The target was a contractile injection system protein of the VgrG/Pvc8 family from Xenorhabdus, possibly a single domain of it. Its binding site lay largely on β-strands and adjoining loops, and the binder was a 116-residue nanobody. All structures and binding outcomes here came from computation, not experiment.

Target sequence: MFTLITENLPEQTFAVVDFSLNEPLSSPFRLEATLTCKTPEIDFADVLDKNVAFAVHRNGQVERQITGMVTHFSLQSTGRHRSHYHITIQPPLWRASPDSG

Starting nanobody: EVQLVESGGGQVETGGSLRLSCQASGSGFSRYMAAWFRQRPGKEREFVATIFSNPRYTTYGSSVKGRFTISRDNAKSTVYLQMNSLKPEDTAVYYCYARYGSSDSWGQGTQVTVSS

In silico complex, binder last:
Amino acid sequence: MFTLITENLPEQTFAVVDFSLNEPLSSPFRLEATLTCKTPEIDFADVLDKNVAFAVHRNGQVERQITGMVTHFSLQSTGRHRSHYHITIQPPLWRASPDSG
Amino acid sequence: EVQLVESGGGQVETGGSLRLSCQASGSGFSRYMAAWFRQRPGKEREFVATIFSNPRYTTYGSSVKGRFTISRDNAKSTVYLQMNSLKPEDTAVYYCYARYGSSDSWGQGTQVTVSS
């Protein structure tokens, strides 16, 4: 079972359909996930650039966890009762740009 | 918004331990995600560890996983990095970072030097 929690939305807003985690030795982690949501429309401003936590649960125990920021968030499809989104999660990166948010 | 001050840096032998502290001032720190970054000589700043506003959610860079532990005490507005089994490759300036909403802050950094 997978959970994804964003800083501005209720904890049960998103369900994780699948994910891919890249953790190379010389580069920061990058997590990609497909999410589903019952809410008809999610405001991208409530998700993009916000803090996020992701966890993998096995037998009621947290086996793996990722905390970072949302660097990409896009709508993939809408169905009768659920919408599907793609999300990218990376470590917080501050760059020389004054408006990095 | 918050202001961050690191402490606990210093010189230590290979295999040793250090505990870094990051004291936050300002309101609302318990809502912030916090992180440690480091800048090794001649390298760009790199991710070390993160901790969500809920302290149970943490993430580590692959080079420090199993050796470093990030934690926080929201009552004291403090974030910690316990560094064990230190290697010369861990020599760097360590920076505390925190963010919430559109607000973020960096500390000024604390030097960690691991000698052979």

Residues were numbered sequentially along each chain, not by an antibody scheme, and every substitution was in the binder. The starting design served as the first running best.

T50K/G101A was predicted to reduce affinity sharply, leaving no reliable pose. In CDR2, Thr50 had hydrogen-bonded to the backbone of target Thr67 and lain against target Pro92, while the backbone of CDR3 Gly101 had bonded to target Glu7. A long, charged lysine may have fitted poorly, although the two effects were inseparable.

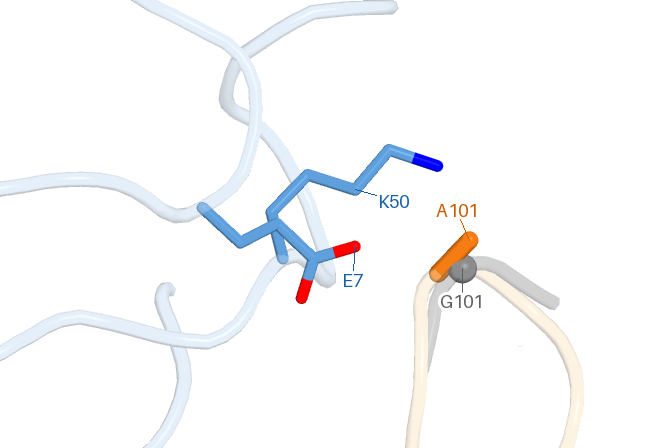
G101A near target Glu7 and Lys50, overlaid on the earlier pose, with old side chains gray, new ones orange and target residues blue. Throughout, dashed lines are the polar contacts of just the one model drawn; the discussion ignores those that don't recur across predictions.

Carrying I51M/T58R, the binder formed a far weaker predicted interaction, with no dependable placement. Of these CDR2 residues, Ile51 had only grazed target Thr67, whereas Thr58 had made a backbone hydrogen bond to target Gln65. Either longer side chain might have disturbed this stretch.

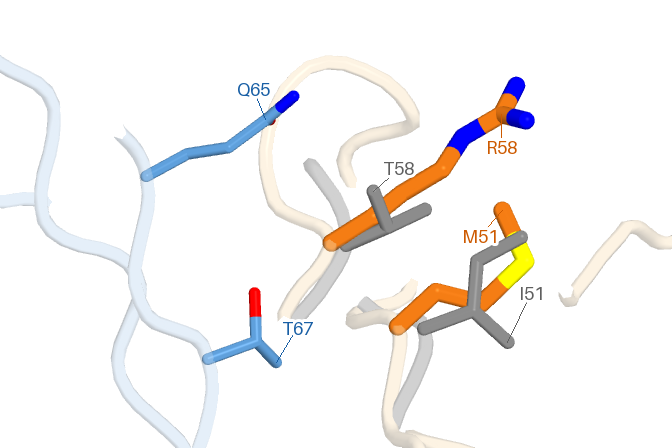
T58R/I51M near target Gln65 and Thr67, overlaid on the earlier pose.

According to the structural model, F52L/Y100N greatly decreased binding, and the pose became uncertain. The CDR2 Phe52 ring had covered target Ile5, Asn51, Val52, Ala53 and Thr67, and CDR3 Tyr100 had rested on target Glu7. Both replacements plausibly gave up useful packing surface.

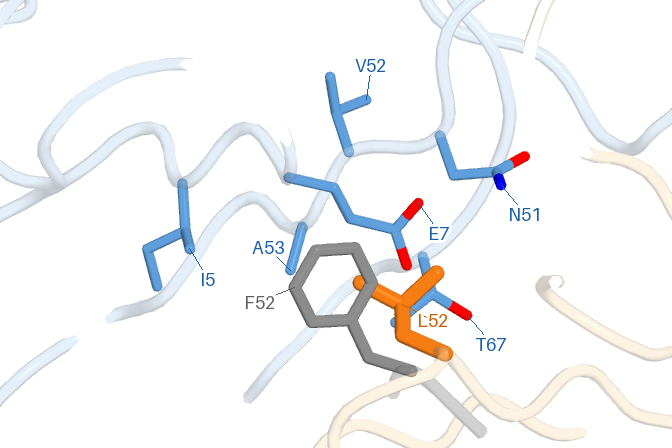
F52L with target Ile5, Glu7, Asn51, Val52, Ala53 and Thr67.

Y57L/T58E was classed as strongly affinity-reducing in the prediction, which found no credible pose. CDR2 Tyr57 had lain over target Ile5, Ala53 and Ala55. Leucine may have covered this nonpolar patch less well, or glutamate may have unsettled the neighbouring backbone bond to target Gln65.

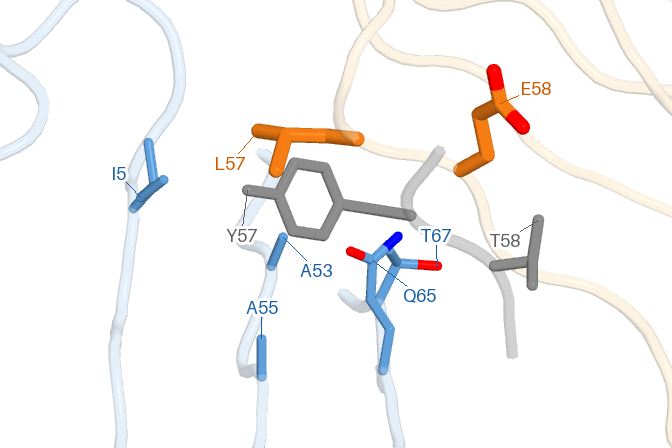
Y57L/T58E with target Ile5, Ala53, Ala55, Gln65 and Thr67.

The binder bearing R56I/Y97R was expected to engage the target far less tightly and could not be placed reliably. CDR2 Arg56 had merely brushed target Gln65, but CDR3 Tyr97 had packed against target Pro92. A charge beside that proline was a possible, unisolated cause.

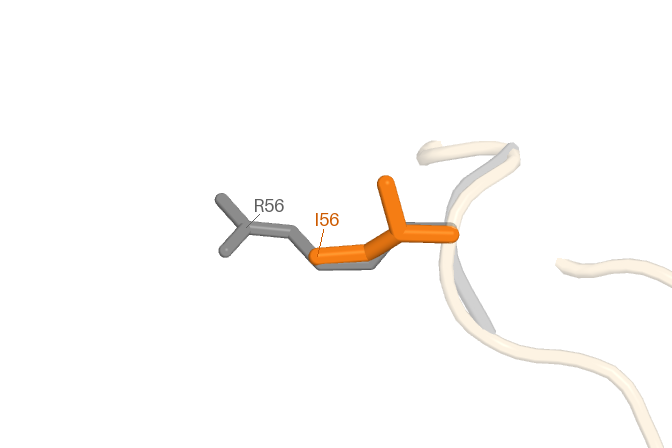
R56I overlaid on the earlier pose, with no target residue close enough to draw.

Against the same baseline, R56S raised predicted affinity, and this variant became the running best. Serine, like arginine before it, made only glancing contact with target Gln65, so the contacts did not explain the gain. A small polar residue may simply have suited the loop better.

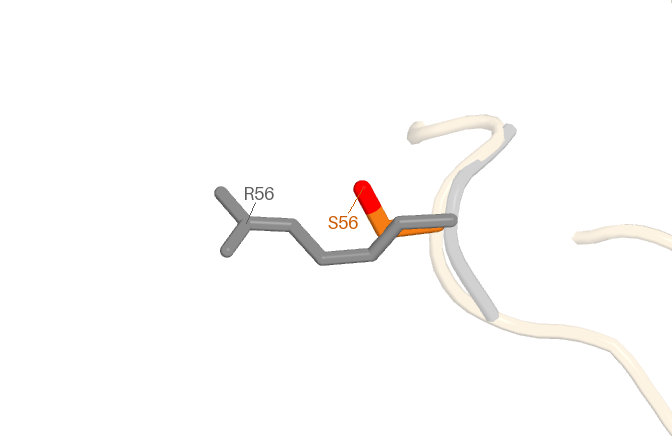
R56S, with no target residue close enough to draw.

S102G was predicted to preserve affinity and was not adopted. CDR3 Ser102 had lacked steady target contact, and glycine only skimmed target Asp49 and Lys50. Framework Arg45 lost its packing on target Trp94, apparently at little net cost.

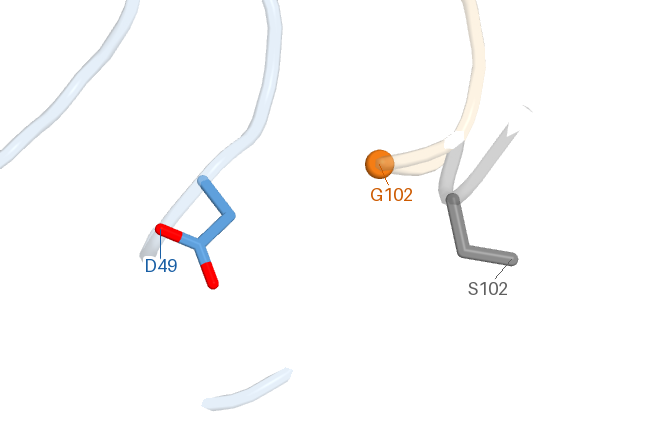
S102G with target Asp49.

With I51L/S102G, the modelled interaction was stronger, and both substitutions joined R56S in the running best. Leu51 still only grazed target Thr67, and Gly102 lightly touched target Glu7, Asp49 and Lys50. Nearby, however, binder Pro55 took over from Tyr57 on target Ile5, while Tyr57 gained packing on target Val62 and Gln65. Since S102G alone had been neutral, leucine probably helped reseat CDR2, perhaps in concert with the glycine.

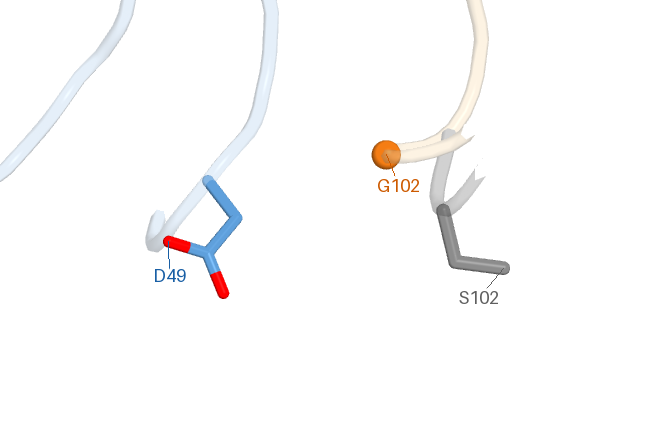
S102G with target Asp49.

In the model, Y97H/G101Q left binding essentially unaffected and was not retained. His97 maintained ring packing on target Pro92. Gln101 kept the backbone bond to target Glu7, packed on target Glu7 and Lys50, and hydrogen-bonded to target Asn8. Losses may have offset these additions: binder Ser62 gave up its bond to the target Leu25 backbone, and binder Arg99 and Tyr100 stopped packing on target Asn51 and Glu7, respectively.

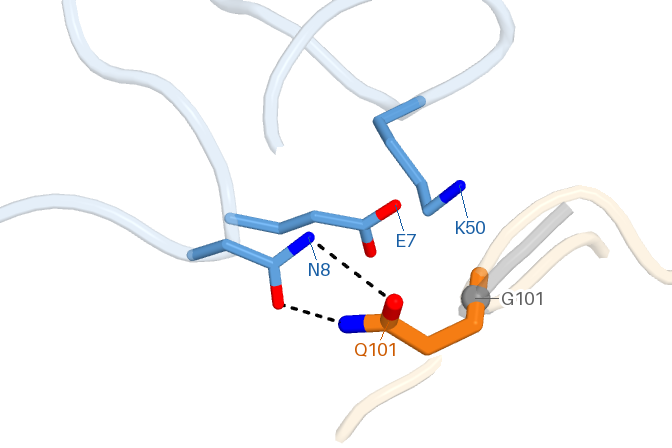
G101Q with target Glu7, Asn8 and Lys50.

The computed verdict on Y57W was a large reduction in affinity, without a trustworthy pose. Tyr57 had fitted against target Ala53, Ala55, Val62 and Gln65, with its backbone bonded to target Thr67. The larger indole probably could not occupy the same space, suggesting that aromaticity alone was insufficient.

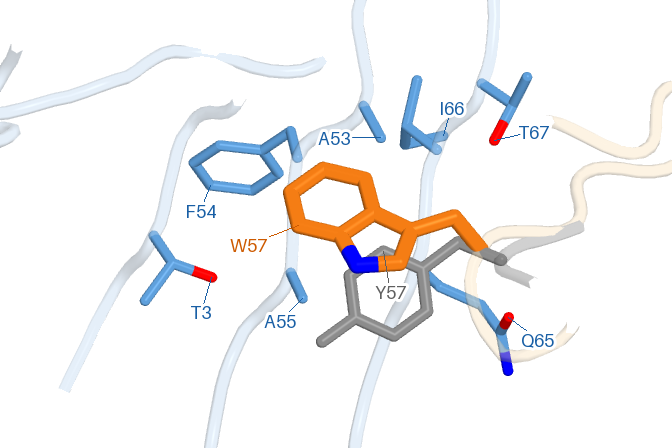
Y57W overlaid on the earlier pose, with target Thr3, Ala53 to Ala55 and Gln65 to Thr67.

The binder bearing F52Y was predicted to engage much less tightly, and its placement was unresolved. Only a hydroxyl had been added to the ring that lay on target Ile5, Asn51 to Ala53 and Thr67. That snug site presumably lacked room or a hydrogen-bonding partner for it.

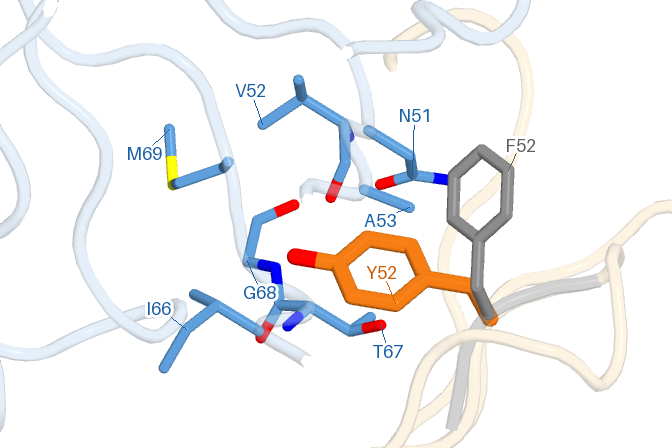
F52Y overlaid on the earlier pose, with target Asn51 to Ala53 and Ile66 to Met69.

Relative to the running best, S103T lowered computed affinity steeply and yielded no convincing pose. CDR3 Ser103 had made no persistent target contact, so the contacts offered no explanation. Threonine's branching may have altered the loop's shape.

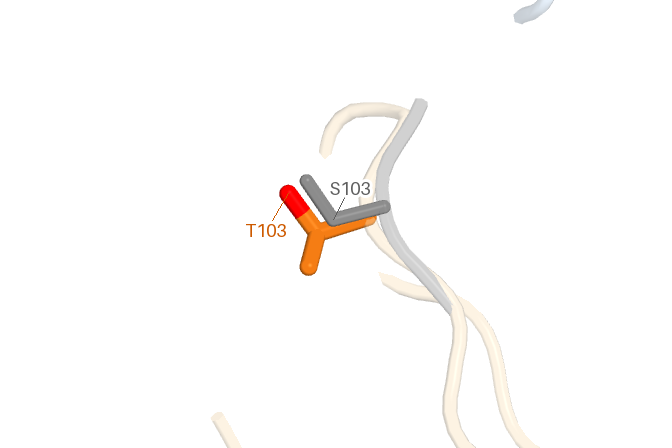
S103T overlaid on the earlier pose, with no target residue close enough to draw.

Y97H/D104E was predicted to reduce affinity greatly. The pose shifted, His97 lacked the tyrosine's contact with target Pro92, and binder Ser62 lost its bond to target Leu25. CDR3 position 104 made no steady contact as either acid. Histidine had been tolerated alongside G101Q, so its effect seemed to depend on context.

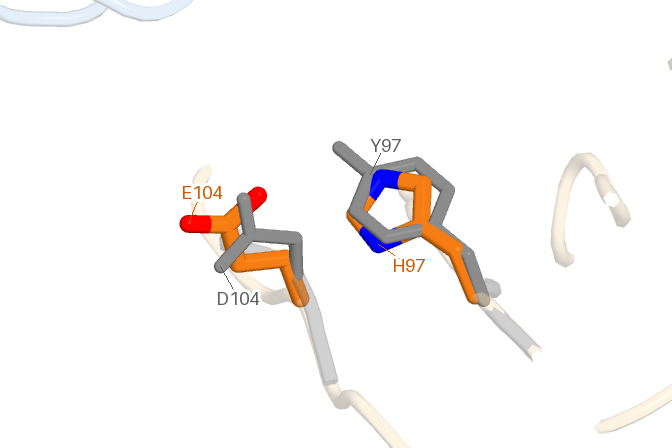
Y97H/D104E, with the old binder overlaid on the new pose and no target residue close enough to draw.

Carrying T58F, the binder formed a weaker modelled interaction. Phenylalanine made backbone bonds to target Gln65 and Thr67 and packed on Gln65, but could not reproduce threonine's side-chain hydrogen bond to that glutamine. Binder Tyr57 also returned to target Ile5, leaving Val62 and Gln65, while binder Pro55 lost its packing. The bulky ring thus appeared to undo the CDR2 arrangement gained with I51L/S102G.

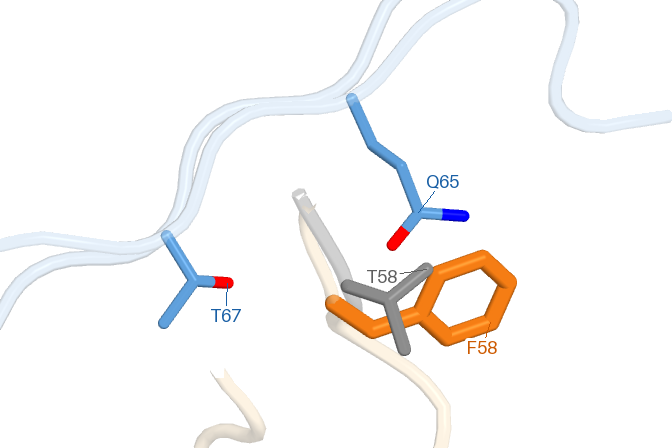
T58F with target Gln65 and Thr67.

According to the model, G101Q/D104E left binding about the same, and the running best stood. Gln101 again added a bond to target Asn8 and packing on target Glu7 and Lys50, while Glu104 made no steady contact. Extra polar contacts here may have barely repaid the cost of displacing water. D104E, like Y97H, was therefore tolerable in another pairing.

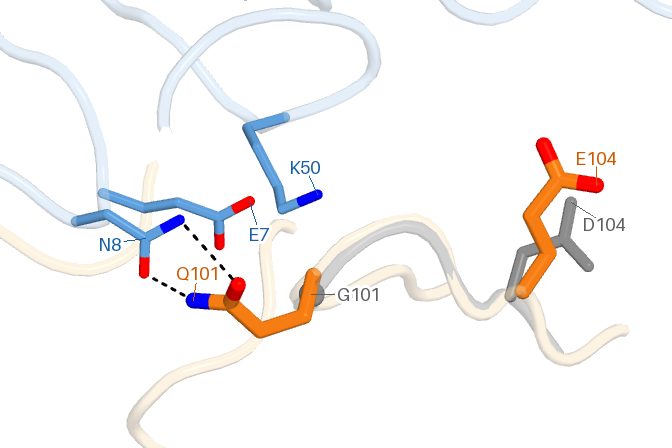
G101Q/D104E with target Glu7, Asn8 and Lys50.

P55R/G101K was classed as strongly affinity-reducing by the calculation. Arg55 lost proline's packing on target Ile5, and binder Tyr57 came away from target Gln65. Lys101 retained only the backbone bond to target Glu7. Lost nonpolar packing, or a positive charge near target Lys50, could have been responsible.

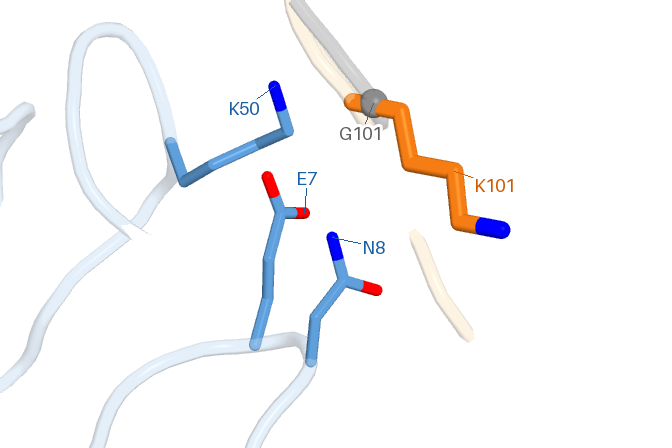
G101K with target Glu7, Asn8 and Lys50.

The best design overall carried I51L/R56S/S102G. Its predicted binding was far better than that of the start, although confidence in its interface was moderate.

Final nanobody: EVQLVESGGGQVETGGSLRLSCQASGSGFSRYMAAWFRQRPGKEREFVATLFSNPSYTTYGSSVKGRFTISRDNAKSTVYLQMNSLKPEDTAVYYCYARYGGSDSWGQGTQVTVSS

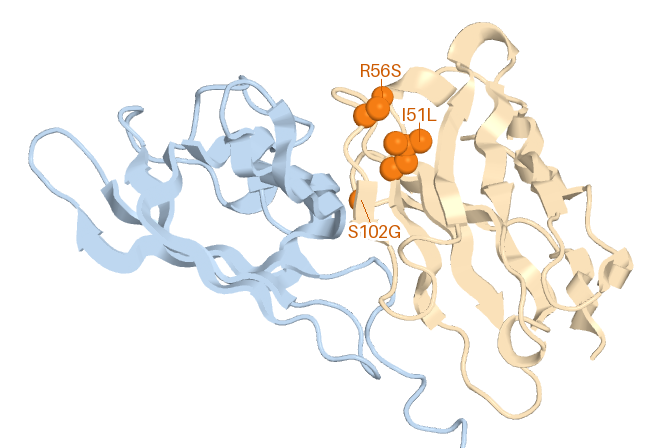
The final complex, with the target pale blue, the binder pale orange and the side chains at I51L/R56S/S102G as orange spheres.

The predictions favored a closely fitted CDR2 along the target's strands. This meant phenylalanine at binder position 52 and tyrosine at 57 over the surface around target Ala53, proline at 55 against target Ile5, and small threonines at 50, 58 and 59 bonding to target Gln65 and Thr67. Binder Met33, Phe37, Phe47 and Tyr97 supplied nonpolar packing around target Pro91 and Pro92. Binder Arg99 bonded to target Asp49 and Asn51, the Gly101 backbone bonded to target Glu7, and binder Lys65 formed a salt bridge with target Glu23. Several of these residues, including Arg99, were never varied.

The predicted gains came at positions that scarcely touched the target, with serine at 56 and leucine at 51 accompanied by glycine at 102. The models disfavored enlarging the rings at 52 or 57, placing a bulky ring at 58 and branching at 103. Variants introducing charge at 50, 55, 58, 97 or 101 also fared badly, though always with a second substitution present.